# Redesigning a nanobody against an Aquimarina DUF2383 protein

The target is a DUF2383 domain-containing protein from Aquimarina.

Target sequence: MKINYQEIQELLKMTFKSEKMYYEAAEILQIVELKRFLNHQSVERNKYANELTESLVFNNIEPDMLFVKKGIQKLNRLDLKIVLENSKYIHVVRKCMSYDEDIIDKCALIARDKVIPVDILEVTTRLMTFLIFQGIDGSQIIEELKEKDNQKKKTKVIQFKNNLL

Starting nanobody, numbered sequentially along the chain: QVQLVESGGGLVQAGGSLRLSCAASGSIFGINTAGWYRQAPGKERELVAAISSSGSAKYADSVKGRFTISRDNAKNTVYLQMNSLKPEDTAVYYCNFFPRVGFLVGGDLNRYWGKGTPVTVSS

Every structure and every effect on binding described here is a computational prediction, not a measurement.

## 1. S53D and K58L

In the nanobody's CDR2, S53 hydrogen-bonds to target E54, while K58 lies against target F58 and bonds to its backbone. With S53D and K58L, predicted affinity falls, so the starting design remains the current lead. The variant has no reliable placement from which to read contacts, but an aspartate beside E54 would plausibly repel it.

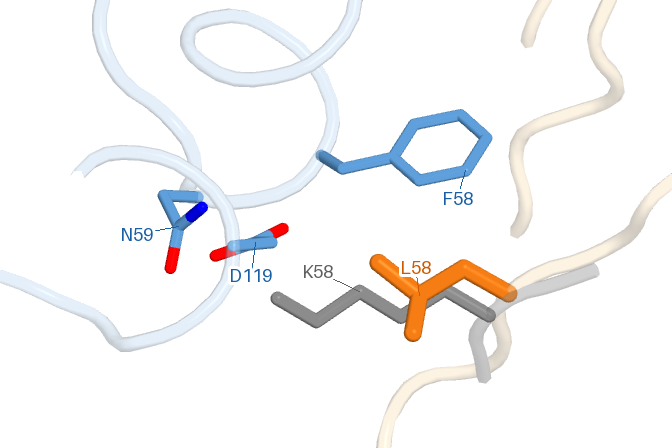
K58L near target F58, N59 and D119, with the old side chain gray, the new one orange and target residues blue. Throughout, dashed lines are the polar contacts of just the one model drawn; the discussion ignores those that don't recur across predictions.

## 2. N32K, K58L and R111I

K58L now comes with N32K and R111I. Binder N32 rests on target E54, and R111 forms a salt bridge with target E62. Predicted binding is essentially unchanged, and the lead stays. K32 only grazes E54, L58 still meets target F58, and I111 finds target M65. Binder R45 takes over the bridge to E62, which may offset the losses.

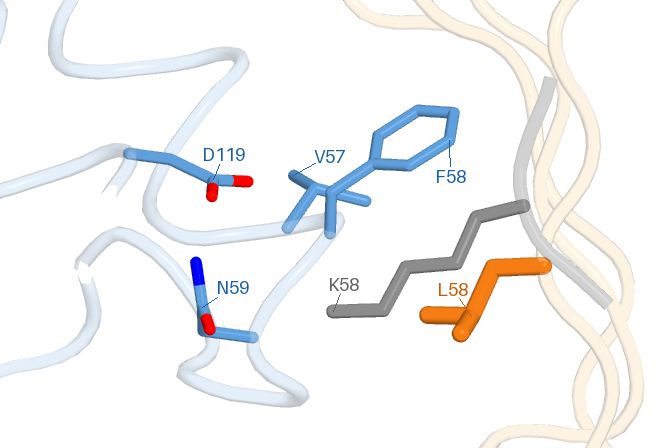
K58L beside target V57, F58, N59 and D119.

## 3. F98L and L109S

Two CDR3 side chains shrink: F98, which covers target T53, V57 and P63, and L109, which touches target M65 and K69. The pair is computed to be about neutral and is not kept. L98 trades P63 for target E54, while S109 makes no lasting contact. New hydrogen bonds from binder T33 and R100 may compensate.

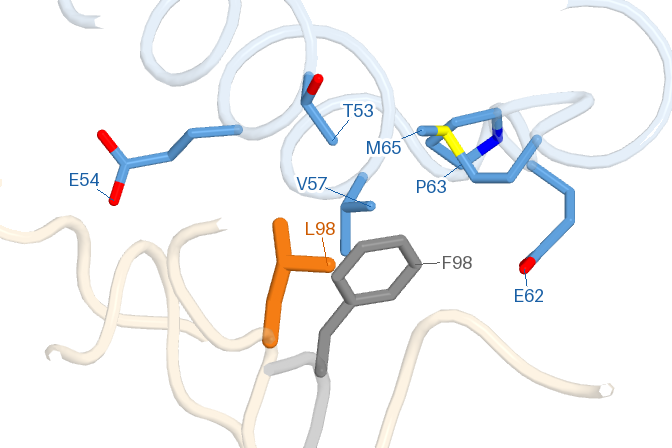
F98L among target T53, E54, V57 and P63.

## 4. F98L and L104F

F98L returns alongside L104F, which enlarges a binder leucine lying against target Y23. Predicted affinity holds roughly level, and neither change is adopted. L98 retains target T53 and V57, and F104 still meets Y23, so the added ring seems to find nothing new.

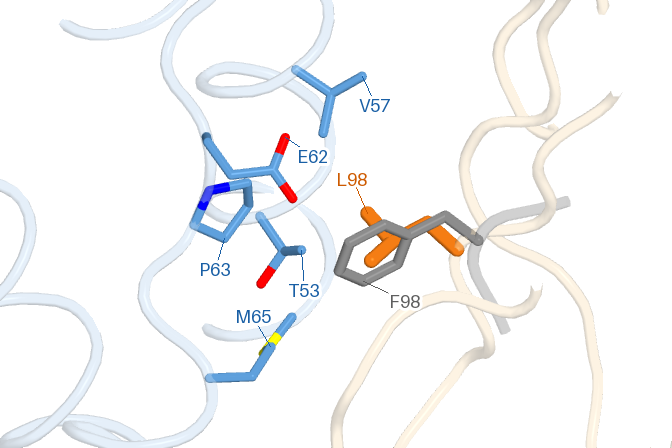
F98L facing target T53, V57, P63 and M65.

## 5. V101T, F103L and L109W

Binder V101 touches target F16 and bonds through its backbone to target N50; F103 sits on target Y23, and L109 on target M65 and K69. The modelled interface improves with these three changes, making this the current lead.

W109 spreads across target F16, M65, V68, K69 and I72. T101 adds a backbone hydrogen bond to target N46, and L103 adds one to target E19. A broad indole should suit that largely nonpolar helical surface, though its contribution cannot be separated from the others.

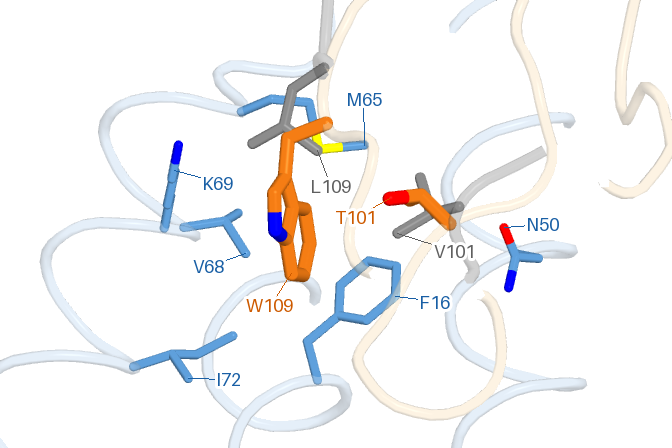
L109W and V101T with target F16, N50, M65, V68, K69 and I72.

## 6. R100L and L103F

Binder R100 hydrogen-bonds to target N46 and leans on N50, while binder L103 contacts target E19, K20 and Y23. R100L, together with the reversion L103F, is predicted to improve binding, and both carry forward.

L100 stays against N50, and F103 keeps the backbone bond to E19 while also packing against it. Binder N32 and S52 gain hydrogen bonds to target N50 and E54, respectively, suggesting that neighboring loops settle more snugly too.

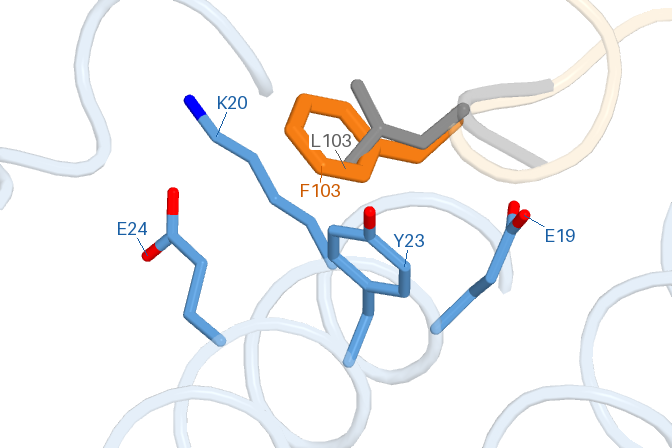
L103F beside target E19, K20, Y23 and E24.

## 7. G102Y, F103H and W109Y

Binder G102 skims target F16, E19 and N46, F103 engages target E19, K20 and Y23, and W109 covers the patch around target M65. Predicted affinity falls sharply when all three are replaced, and the lead stands.

Y109 reaches the same residues as tryptophan, but H103 keeps only Y23, and Y102 makes just glancing contacts. Losing the E19 backbone bond, or the flexibility of glycine, could be responsible.

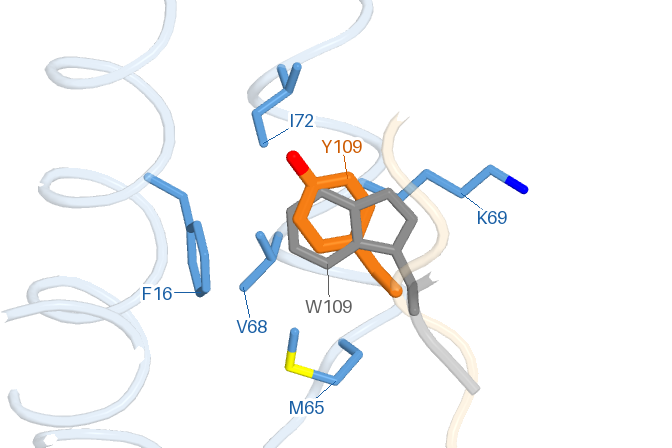
W109Y against target F16, M65, V68, K69 and I72.

## 8. G102H and L104G

G102H gives the lightly engaged glycine a side chain. L104G strips one from a residue that contacts target E19, Y23, S42, V43 and N46. The combination is computed to be strongly unfavorable and is dropped.

H102 hydrogen-bonds to N46, but G104 now merely brushes target F16, M65 and V68, and binder W109 loses F16. The loop appears to rearrange, perhaps for want of its leucine anchor.

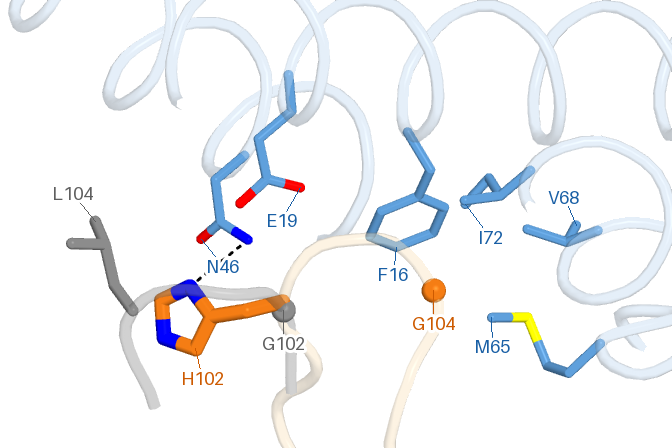
L104G and G102H near target F16, E19, N46 and M65, with the old binder superimposed on the new pose.

## 9. S52R and N110F

Binder S52 hydrogen-bonds to target E54 and touches target F58, whereas N110 has no stable partner. With S52R and N110F, predicted affinity rises, and this becomes the current lead.

R52 preserves the packing and forms salt bridges with target E54 and D119; F110 makes no steady contact here. A long cation reaching both carboxylates is the likelier explanation, although the changes are not tested separately.

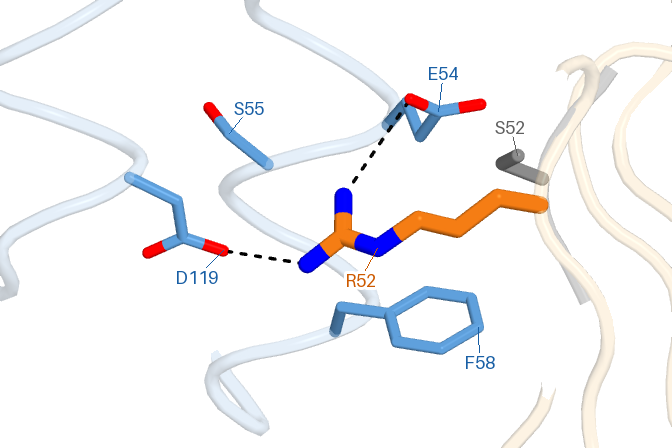
S52R with target E54, S55, F58 and D119.

## 10. P99A and T101I

Binder P99 scarcely reaches target N50, while T101 rests on target F16 and makes backbone bonds to N46 and N50. P99A with T101I reduces predicted binding, so neither is kept. The nanobody shifts, and neither new residue holds a contact. Proline may help maintain the loop shape that presents those backbone groups.

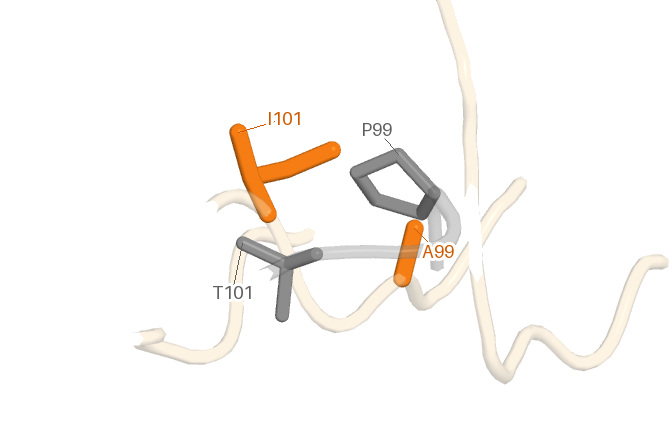
T101I and P99A, with the old binder overlaid on the new pose and no target residue near enough to draw.

## 11. N32R, T33L and T101I

T101I is combined with two CDR1 changes: N32R, where asparagine bonds to the backbone of target N50, and T33L, where threonine touches target E54 and F58. The modelled interface deteriorates, leaving the lead in place.

R32 forms a salt bridge with E54, L33 adds target V57, and I101 adds target M65. However, binder S53 loses its hydrogen bonds to E54, so the gains may come at the expense of existing polar contacts.

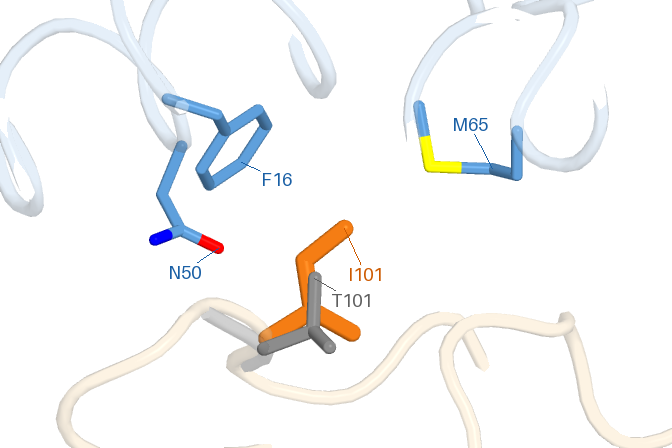
T101I near target F16, N50 and M65.

## 12. N32R and T101I

The same changes at binder N32 and T101, both partners of target N50, are made with T33 left alone. Predicted binding is greatly reduced, and the variant is set aside.

R32 and I101 make the same contacts as in variant 11, which does little to explain the drop. The two variants differ only by T33L, so leucine there appears to soften the damage.

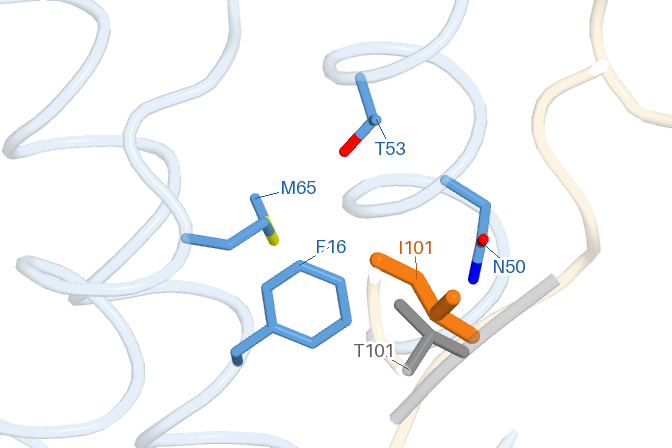
T101I beside target F16, N50, T53 and M65.

## 13. F98L and T101I

Here T101I accompanies F98L, whose ring in the current lead spans target T53, V57, P63 and M65. This pair is predicted to impair binding severely and is not retained.

L98 holds only T53, while I101 keeps its backbone bonds and reaches M65. Binder F103 also stops packing against target E19. Thinner coverage around position 98 and a displaced loop may both contribute.

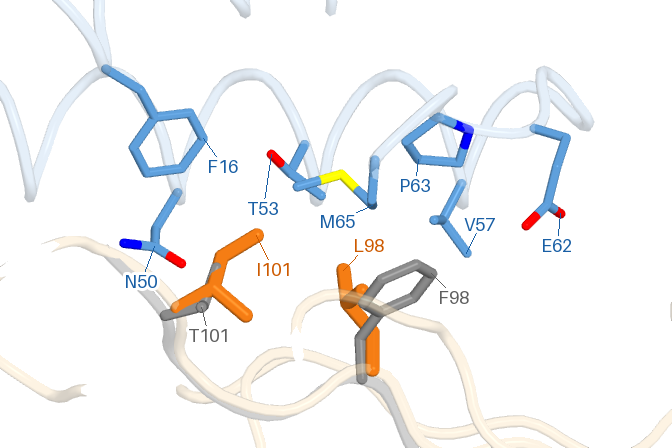
T101I and F98L with target F16, N50, T53, V57, P63 and M65.

## 14. T33L, F98L and T101I

T33L, at the binder's contact with target E54 and F58, joins the previous pair. Predicted affinity is about the same as for the current lead, which stays.

L33 lies on target E54 and V57, and L98 on target T53 and E54. Compared with variant 13, T33L alone recovers a large loss, possibly by supplying nonpolar bulk beside the smaller residue 98.

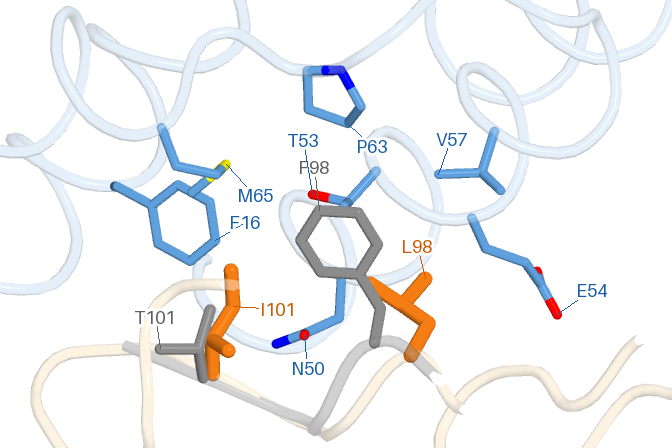
T101I and F98L among target F16, N50, T53, E54, V57 and M65.

## 15. R52A and K58Y

Binder R52 bridges target E54 and D119, and K58 holds target F58 through packing and a hydrogen bond. R52A with K58Y is computed to be highly unfavorable, and both are discarded. No dependable pose emerges. Removing two positive charges near an acidic patch is a reasonable, but unconfirmed, explanation.

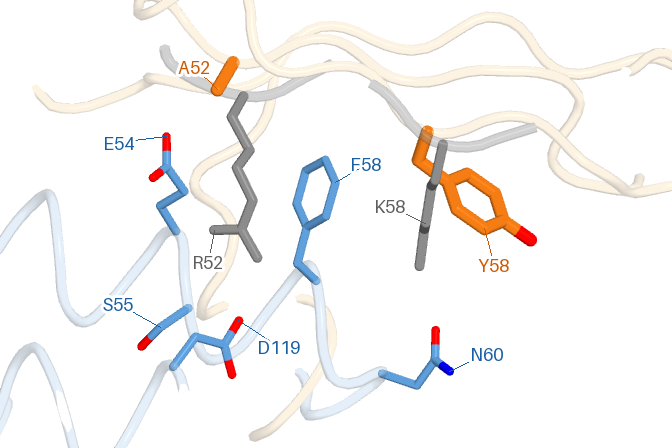
R52A and K58Y near target E54, F58 and D119, with the variant placed on the earlier design's pose.

## 16. T33L and F98L

This variant replaces binder T33, on target E54 and F58, and F98, on target T53, V57, P63 and M65, while retaining T101. Predicted binding is improved, giving a new current lead.

L33 covers E54, V57 and F58, and L98 covers T53, E54 and V57, so the leucines appear to share one helical face. Variant 14 differs only by T101I, which indicates that isoleucine cancels the gain.

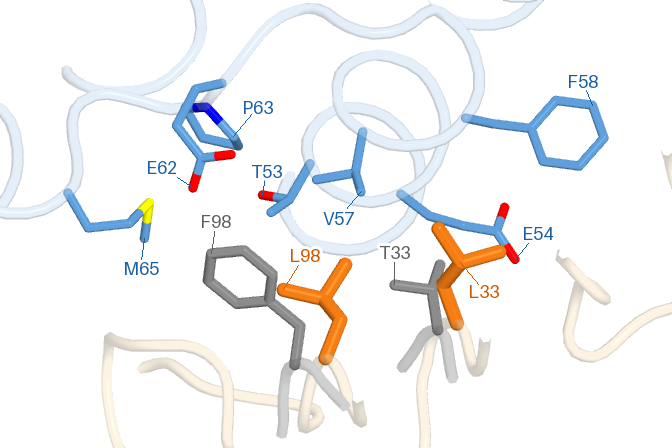
F98L and T33L against target T53, E54, V57 and F58.

## 17. N32R and T101I

These changes are now tried on the new lead, where binder N32 contacts target N50 and E54, and T101 contacts target F16, N46 and N50. Predicted affinity falls, and the lead is retained.

R32 bridges to E54 but gives up the bond to N50's backbone. I101 again adds target M65, while binder L104 loses target S42. The smaller polar residues seem to fit better.

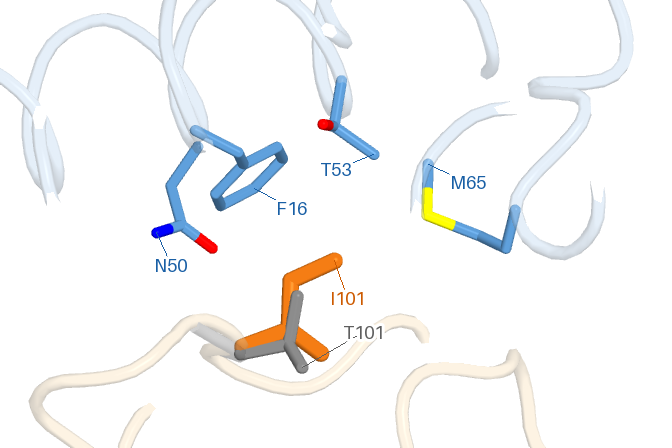
T101I facing target F16, N50, T53 and M65.

## 18. P99A, T101I and G102S

T101I is flanked by P99A and G102S, at binder positions that only graze target N50 and the area around target E19, respectively. The modelled interface deteriorates markedly, and none is kept.

A99 and S102 remain peripheral, and I101 keeps its backbone bonds. Binder F103, however, leaves E19 for target F16, M65 and V68, which suggests an altered loop conformation.

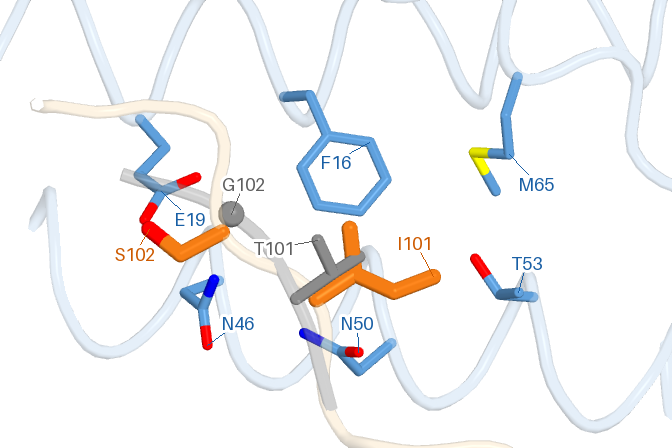
T101I and G102S with target F16, E19, N46, N50 and M65.

## The resulting design and what the target favors

The best design overall is variant 16, with a confidently modelled interface and predicted binding far better than at the start. It carries T33L, S52R, F98L, R100L, V101T, L109W and N110F.

Final sequence: QVQLVESGGGLVQAGGSLRLSCAASGSIFGINLAGWYRQAPGKERELVAAIRSSGSAKYADSVKGRFTISRDNAKNTVYLQMNSLKPEDTAVYYCNFLPLTGFLVGGDWFRYWGKGTPVTVSS

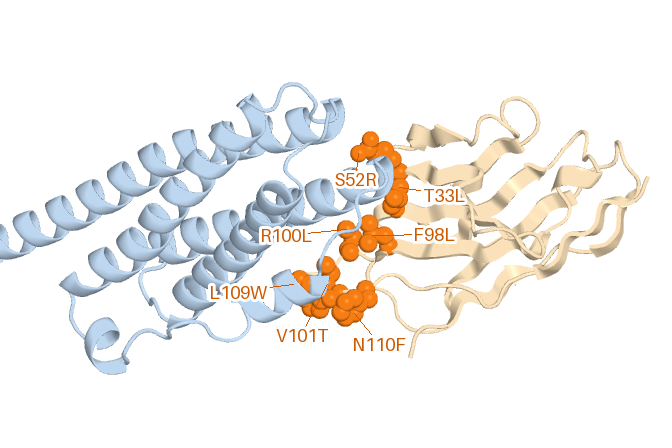
The final complex, with the target pale blue, the binder pale orange and side chains that differ from the start as orange spheres.

The predictions favor paired leucines at binder positions 33 and 98 against the target helix bearing T53, V57 and F58; F98L brings no evident gain without T33L. Nearby, they favor arginine at 52, reaching target E54 and D119, with binder N32 and K58 retained to hydrogen-bond to the target backbone.

In CDR3, the preferred arrangement puts W109 on the nonpolar patch around target F16 and M65, L100 against target N50, and hydrophobic F103 and L104 around target E19, which both bond through their backbones. Threonine suits position 101, whose backbone engages target N46 and N50. Most of these preferences are inferred from grouped changes.

The predictions argue against isoleucine at 101, despite its extra contact. They also disfavor the combinations that replace binder P99 or G102, truncate R52 or L104, put arginine at 32, or place an acidic side chain beside target E54.